# Side-chain substitutions in an antibody Fv against a bacterial integrase

The target is a bacterial integrase, possibly a single domain of it. The site is a helix near its C-terminus, together with nearby loops and the end of another helix.

Target sequence: MSTISKGDLQFTYSWTAIRGDDPRLTGKPDDVLLNRHEGYEVLPFINSFCSRHNFGGAQATKAHALKAERLIRNQLPSNIRSRQHVSEWLVKYWGTYQ

Starting Fv: VH: QVQLVQSGAEVKKPGSSVKVSCKASGGSFSNLDISWVRQAPGQGLEWMGWIDLKFGVTNYAQKFQGRVIITADESSNTAYMELNSLKSEDTAVYYCAKERGLEYSGGIIDYYGALDIWGQGTMVTVSS VL: DIVLTQTPLSLPVSLGDQASISCRSSQSLLYLGITTALHWYLQKPGQSPKLLIYKASDRASGVPDRFSGSGSGTDFTLKISRVEAEDLGVYFCSQGVYGPRITFGAGTKLELK

Predicted structure:
Amino acid sequence: MSTISKGDLQFTYSWTAIRGDDPRLTGKPDDVLLNRHEGYEVLPFINSFCSRHNFGGAQATKAHALKAERLIRNQLPSNIRSRQHVSEWLVKYWGTYQ
Amino acid sequence: QVQLVQSGAEVKKPGSSVKVSCKASGGSFSNLDISWVRQAPGQGLEWMGWIDLKFGVTNYAQKFQGRVIITADESSNTAYMELNSLKSEDTAVYYCAKERGLEYSGGIIDYYGALDIWGQGTMVTVSS
Amino acid sequence: DIVLTQTPLSLPVSLGDQASISCRSSQSLLYLGITTALHWYLQKPGQSPKLLIYKASDRASGVPDRFSGSGSGTDFTLKISRVEAEDLGVYFCSQGVYGPRITFGAGTKLELK
Repeated sequence: MSTISKGDLQFTYSWTAIRGDDPRLTGKPDDVLLNRHEGYEVLPFINSFCSRHNFGGAQATKAHALKAERLIRNQLPSNIRSRQHVSEWLVKYWGTYQ
Repeated sequence: QVQLVQSGAEVKKPGSSVKVSCKASGGSFSNLDISWVRQAPGQGLEWMGWIDLKFGVTNYAQKFQGRVIITADESSNTAYMELNSLKSEDTAVYYCAKERGLEYSGGIIDYYGALDIWGQGTMVTVSS
Repeated sequence: DIVLTQTPLSLPVSLGDQASISCRSSQSLLYLGITTALHWYLQKPGQSPKLLIYKASDRASGVPDRFSGSGSGTDFTLKISRVEAEDLGVYFCSQGVYGPRITFGAGTKLELK
């Protein structure tokens, strides 16, 4: 759909697998906080954000997803870390930046 | 519910500064968005700038960039607008107003910039 | 910046009249394609502005149903089905699309003939 794949990403990320199979770890990654340097977190986050917000009454385009990626990388303040707050910030400041 | 109470009227000389306060009560201050809007006598409304207390972001209208400073003090639940290098055309009523904030529906976050609660206004007169 | 053009600038009425005020935007006010970020305020003489209508058509708390808003994209209308004395004052439209920047229309003064 209007999702992007790993190959579409514009920046360098870590691609560290979730350690759910390590007996010393108790679950999946922290779904409250977004690690903006981890591609396994950023890619699904962007695709989920785009699928929830029907841009112009239509599904989000690749350009929308790439804008979300740029905003998270280049504009998102470092103190905004929860997935909920990142989503709120993206909505609120979408028009402020390219 | 939330109430915004502003500081009293001021008379200023050209070249000086004014700092208007806006005290919030009846709600969570740290989640408010506070805009400052002015109205010259007989004129319309002019947005000056904004402080996003949750994210700690300020934004200013281009016309006021470099002259306006918007701040907040969470300990006193008070936002401030300081306007520097005053000119006679800065004579106006200055309002603080809060936005309705983010709304959530069906997994969608909605934001639209409506100012639902306004302070009573502060008259600032700039005359030589 | 987005420019909002209100017409008329002055609207003389008799009590009981239907009134209609227009706001035209230089750009679409659809935010993220979902929400129309067009709002209406009434400023009564000597008072602060008060929110009447938000998102083009939603009435704010306590606003009587004789006020209605409509429109989409760039063309918006505020209607008052039967003007009462407390409705007199200046009506402003505003926009809040795409971030913190708000602009206002020039205002429409609703006044007695």

All structures and binding outcomes here are computed predictions, not laboratory measurements. Numbering runs sequentially along each chain rather than following an antibody scheme.

Initially, heavy-chain D33 and D52 form salt bridges with target K92, and heavy-chain K54 forms one with target E88. The heavy-chain loops CDR-H2 and CDR-H3 pack against the main helix, and the light-chain loops cover its end.

## Heavy-chain L102->Q + I109->T

In CDR-H3, L102 rests against target E88, and I109 against target S87, E88 and V91. With L102->Q + I109->T, predicted binding moves downward from the starting design. Neither new residue keeps a steady contact, the pose shifts, and heavy-chain Y104 leaves target E88 for H53 and V91. Polar side chains probably cover this helix face less well.

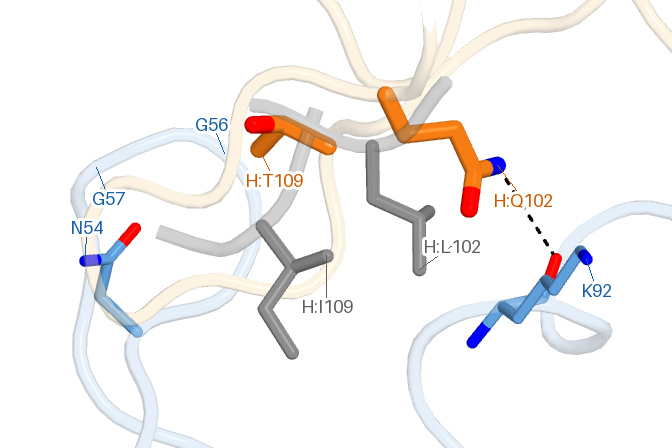
Heavy-chain L102->Q + I109->T near target N54 and K92, with the old binder overlaid on the new pose (old side chains gray, new orange, target blue). In every panel, a dashed line is a polar contact in that particular model; a bond that most other predictions lack is treated as absent in the text.

## Heavy-chain K54->A + Y104->F + light-chain L32->V

Heavy-chain K54 and Y104 both make polar contacts with target E88, while light-chain L32 sits against target F55, V91 and W94. This mutant amounts to a large downgrade in predicted binding and has no reliable pose. Removing the charge and hydroxyl that serve E88 is a plausible cause, though the shorter valine may contribute.

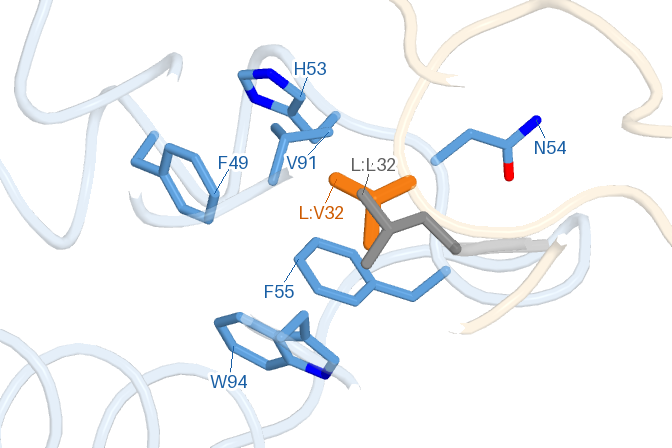
Light-chain L32->V beside target F55, V91 and W94.

## Heavy-chain D52->I + D110->F

D52 in CDR-H2 pairs with target K92 and hydrogen-bonds to target Y93, whereas D110 in CDR-H3 has no steady contact. The mutant should bind more tightly than the starting design, and it becomes the running best.

I52 packs against target K92 and Y93, and F110 only grazes target V91. Heavy-chain E99 and N59 take over the salt bridge and hydrogen bond, respectively, and heavy-chain F55 gains a backbone hydrogen bond to target N79. Adding nonpolar packing while neighbors satisfy the polar groups may explain the gain, but neither substitution is tested alone.

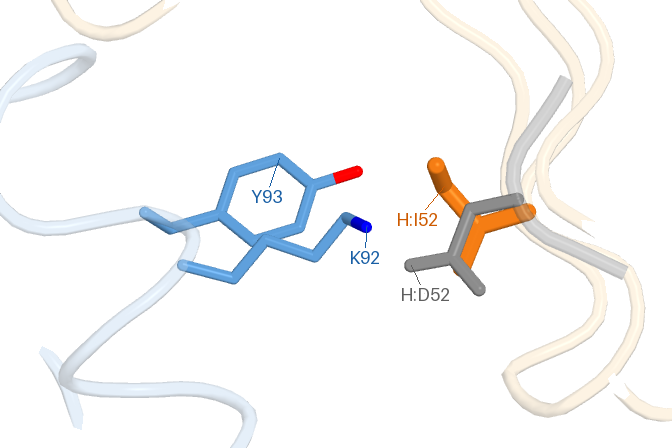
Heavy-chain D52->I beside target K92 and Y93.

## Light-chain L32->E + Y98->Q + G99->E

L32 occupies the hydrophobic patch around target W94. In CDR-L3, Y98 lies against target G95, which G99 brushes. The modelled interaction suffers greatly in this mutant, leaving its placement uncertain. A carboxylate in a nonpolar patch is probably costly, as may be losing the tyrosine ring.

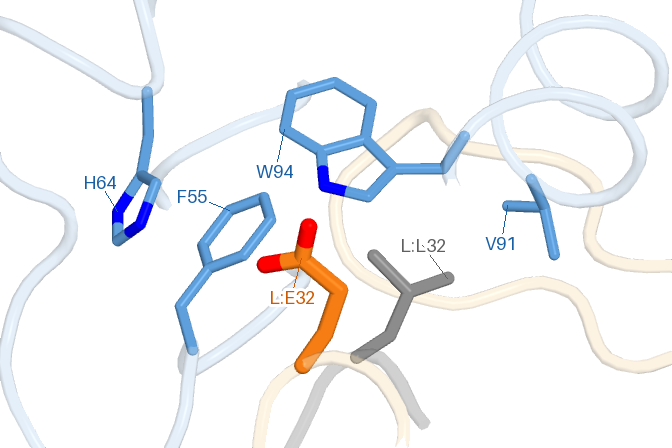
Light-chain L32->E, overlaid on the earlier pose, near target F55, V91 and W94.

## Heavy-chain N59->R + Y111->F

N59 hydrogen-bonds to target Y93, and Y111 packs against target K92. Per the model, binding after N59->R + Y111->F drops far below the running best. No dependable pose emerges. Arginine may be too long to preserve the hydrogen bond, and the missing tyrosine hydroxyl could also matter.

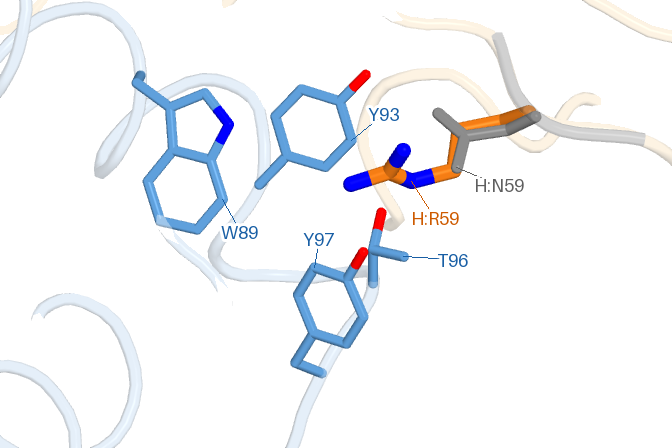
Heavy-chain N59->R, overlaid on the earlier pose, near target Y93 and T96.

## Light-chain L32->Y + R101->W

L32 contacts the hydrophobic patch, and R101 hydrogen-bonds to target T96. The two aromatic substitutions are a severe downgrade to predicted binding, with no trustworthy structure. Tryptophan may fail to replace arginine's polar contact, and tyrosine's hydroxyl may suit the patch poorly.

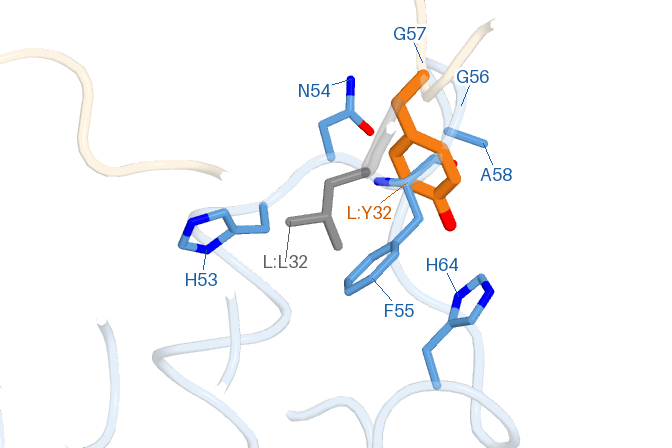
Light-chain L32->Y, overlaid on the earlier pose, near target H53, N54 and F55.

## Heavy-chain F110->V + light-chain L32->K

Heavy-chain F110 lightly touches target V91, against which light-chain L32 packs. This mutant should bind far less tightly than the running best. Its pose is unresolved, but placing lysine's charge in the patch seems a likelier cause than trimming a marginal contact.

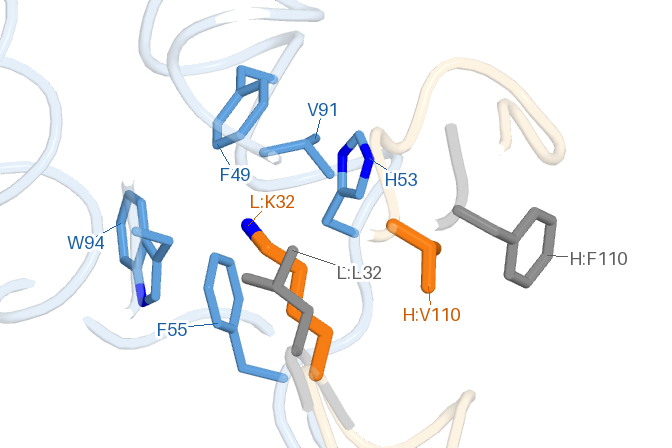
Heavy-chain F110->V + light-chain L32->K, overlaid on the earlier pose, near target F55, V91 and W94.

## Heavy-chain I52->D + Y111->F + light-chain L32->F

Heavy-chain I52 and Y111 both touch target K92, and light-chain L32 covers the patch. The predicted interaction suffers. F111 still meets K92, and F32 extends to target F49, H53 and N54. D52 regains its original polar contacts, but heavy-chain N59 and E99 lose theirs, an exchange that may outweigh the added packing.

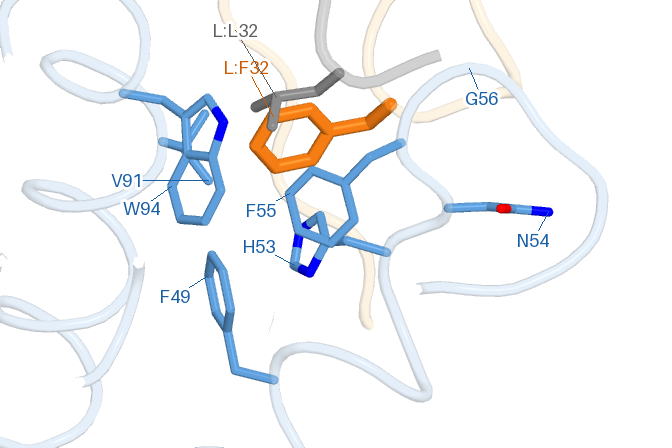
Light-chain L32->F among target F49, H53, F55 and W94.

## Heavy-chain Y111->F + light-chain P100->G

Heavy-chain Y111 lies against target K92, while light-chain P100 has no steady contact in the running best. Computed binding moves sharply downward, and the Fv cannot be placed reliably. Contacts do not explain this, although replacing rigid proline with glycine may loosen CDR-L3.

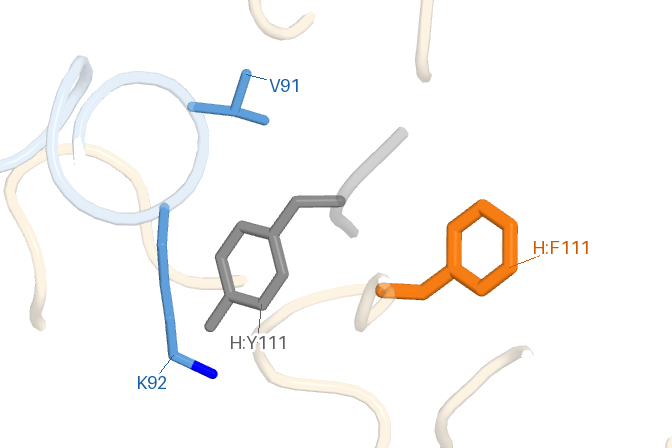
Heavy-chain Y111->F, overlaid on the earlier pose, near target V91 and K92.

## Heavy-chain F29->I + light-chain L32->F + T36->S

Of these residues, only light-chain L32 steadily touches the target. The combination is roughly neutral for predicted binding and is not carried forward. F32 keeps leucine's contacts and adds target F49 and H53, while I29 and S36 stay out of steady contact. The patch apparently accepts a larger nonpolar group, without evident benefit.

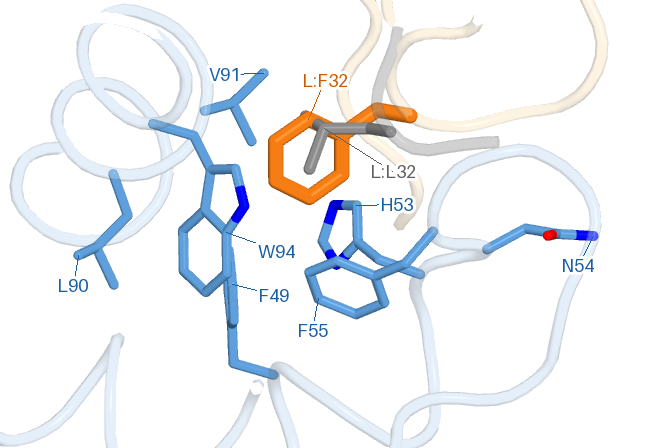
Light-chain L32->F beside target F49, H53, F55, V91 and W94.

## Heavy-chain I52->Y + F55->Q + light-chain G99->N

Heavy-chain I52 touches target K92 and Y93, heavy-chain F55 lies on target I80, E88 and W89, and light-chain G99 skims target G95. The mutant is expected to bind much more weakly than the running best, and its pose is uncertain. Glutamine probably sacrifices aromatic packing, and tyrosine may crowd position 52.

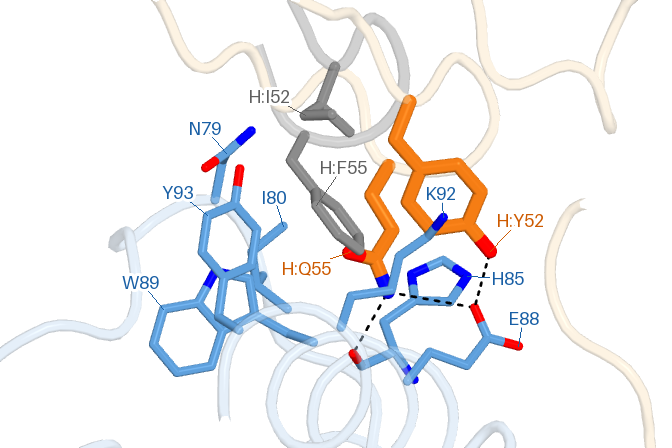
Heavy-chain I52->Y + F55->Q near target I80, W89, K92 and Y93.

## Heavy-chain S30->R + I52->D + Y111->F

S30 has no steady contact, while I52 and Y111 pack against target K92. The modelled interaction suffers badly. The pose shifts, and neither R30 nor F111 holds a contact. D52 again bonds to target K92 and Y93 in place of heavy-chain E99 and N59, and heavy-chain L102 leaves target E88. Weakened CDR-H3 packing may contribute to the decline.

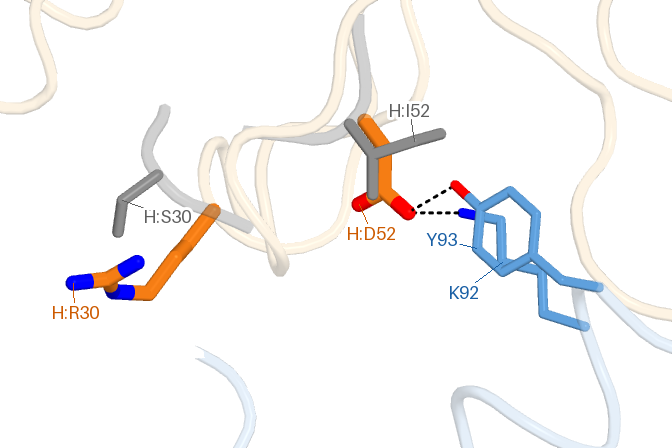
Heavy-chain S30->R + I52->D with target K92 and Y93.

## Heavy-chain W50->L + F55->W + light-chain G99->N

Heavy-chain W50 packs against target K92 and Y93, and heavy-chain F55 against target I80, E88 and W89. Light-chain G99 just reaches target G95. Per the model, binding moves upward, and this mutant becomes the running best.

W55 keeps phenylalanine's contacts, adds packing with target H85 and K92, and hydrogen-bonds to H85. N99 packs against target T96 and hydrogen-bonds to its backbone. L50 only grazes target Y93, and heavy-chain E99 loses its salt bridge. The broader indole ring and new amide plausibly outweigh these losses, though their separate effects are unknown.

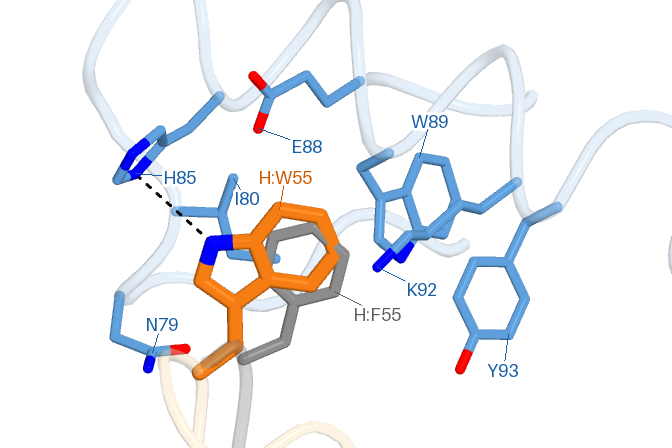
Heavy-chain F55->W among target I80, H85, E88, W89 and K92.

## Heavy-chain Y111->R + light-chain L32->A

Heavy-chain Y111 still meets target K92, and light-chain L32 the patch. These substitutions are a major downgrade to predicted binding and yield no credible pose. Arginine may repel K92, and alanine is probably too small to cover the patch.

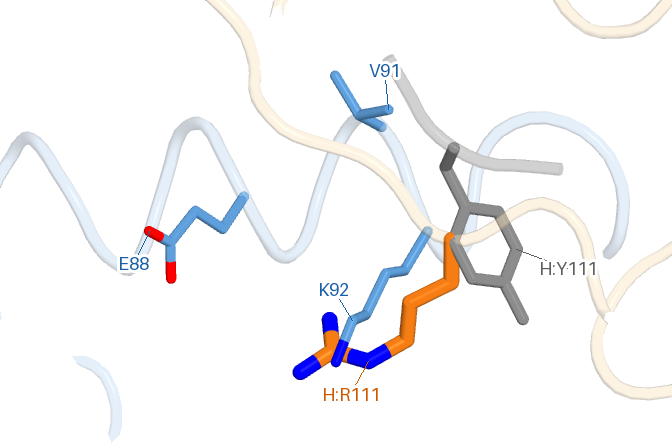
Heavy-chain Y111->R, overlaid on the earlier pose, near target E88, V91 and K92.

## Heavy-chain L102->F + I109->F + light-chain Y31->K

Heavy-chain L102 and I109 pack around target E88, and light-chain Y31 hydrogen-bonds to the backbone of target V91, W94 and G95. The mutant should bind far less tightly than the running best. Its placement is unreliable, but the rings may overfill the space along the helix, and lysine is unlikely to reproduce tyrosine's contacts.

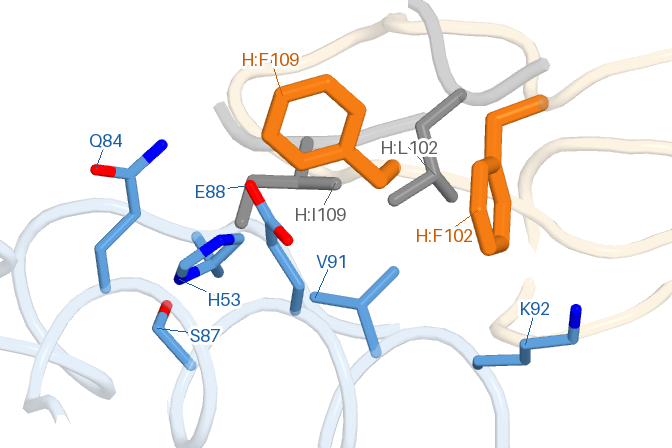
Heavy-chain L102->F + I109->F near target S87, E88, V91 and K92.

## Heavy-chain W55->F + G106->D + I108->S

W55 spans target I80, H85, E88, W89 and K92. G106 has no steady contact, and I108 brushes target R52 and H53. The predicted interaction suffers heavily, with no settled pose. Because earlier designs accommodate phenylalanine at 55, a disturbed CDR-H3 may add to the loss of the indole contacts.

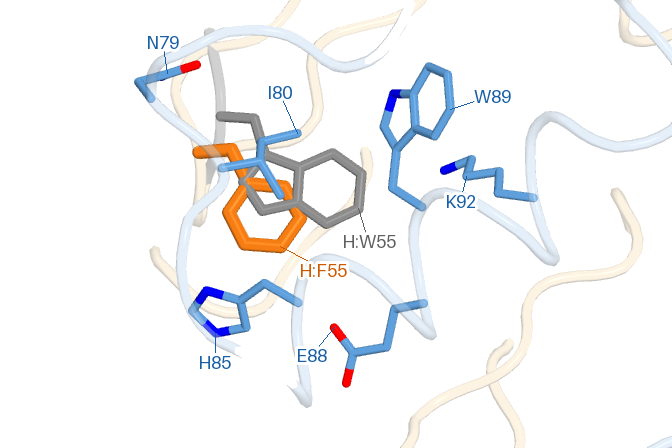
Heavy-chain W55->F near target I80, H85 and W89.

## Heavy-chain K54->G + Y111->S

K54 forms a salt bridge with target E88, and Y111 rests on target K92. Modelled binding after K54->G + Y111->S falls steeply, and the pose is indeterminate. The small replacements probably forfeit both contacts.

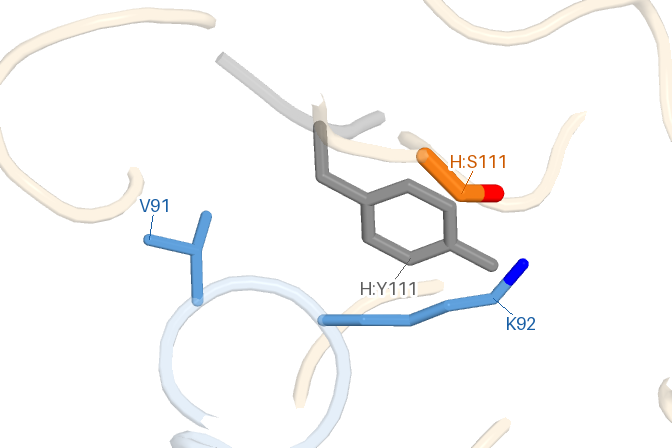
Heavy-chain Y111->S near target V91 and K92.

## The resulting design

The overall best carries heavy-chain W50->L + D52->I + F55->W + D110->F + light-chain G99->N. It is predicted to bind far better than the starting Fv, through a confidently modelled interface.

Final sequence: VH: QVQLVQSGAEVKKPGSSVKVSCKASGGSFSNLDISWVRQAPGQGLEWMGLIILKWGVTNYAQKFQGRVIITADESSNTAYMELNSLKSEDTAVYYCAKERGLEYSGGIIFYYGALDIWGQGTMVTVSS VL: DIVLTQTPLSLPVSLGDQASISCRSSQSLLYLGITTALHWYLQKPGQSPKLLIYKASDRASGVPDRFSGSGSGTDFTLKISRVEAEDLGVYFCSQGVYNPRITFGAGTKLELK

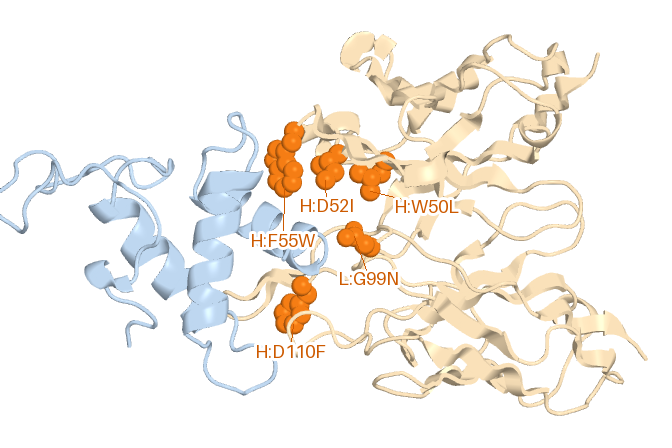
The final complex, with the target pale blue, the binder pale orange and side chains that differ from the start as orange spheres.

## What the target wants from a binder

Every mutant combines substitutions, so preferences at single positions are inferences. The predictions favor giving target E88 and K92 both a countercharge, from heavy-chain K54 and D33 respectively, and close packing, from aliphatic heavy-chain L102 and I109 and aromatic Y104 and Y111. They favor tryptophan at heavy-chain 55 against target I80, H85 and W89, and nonpolar heavy-chain I52 with hydrogen-bonding N59 at target Y93.

At the helix end, they favor light-chain Y31, N99 and R101 as hydrogen-bond partners for the target backbone. The patch of target F55, V91 and W94 suits leucine at light-chain 32 and tolerates phenylalanine.

The predictions disfavor combinations that put charged, small or hydroxyl-bearing residues at light-chain 32, make heavy-chain 102 and 109 polar or bulky, replace heavy-chain Y111, or strip target E88 of its polar partners.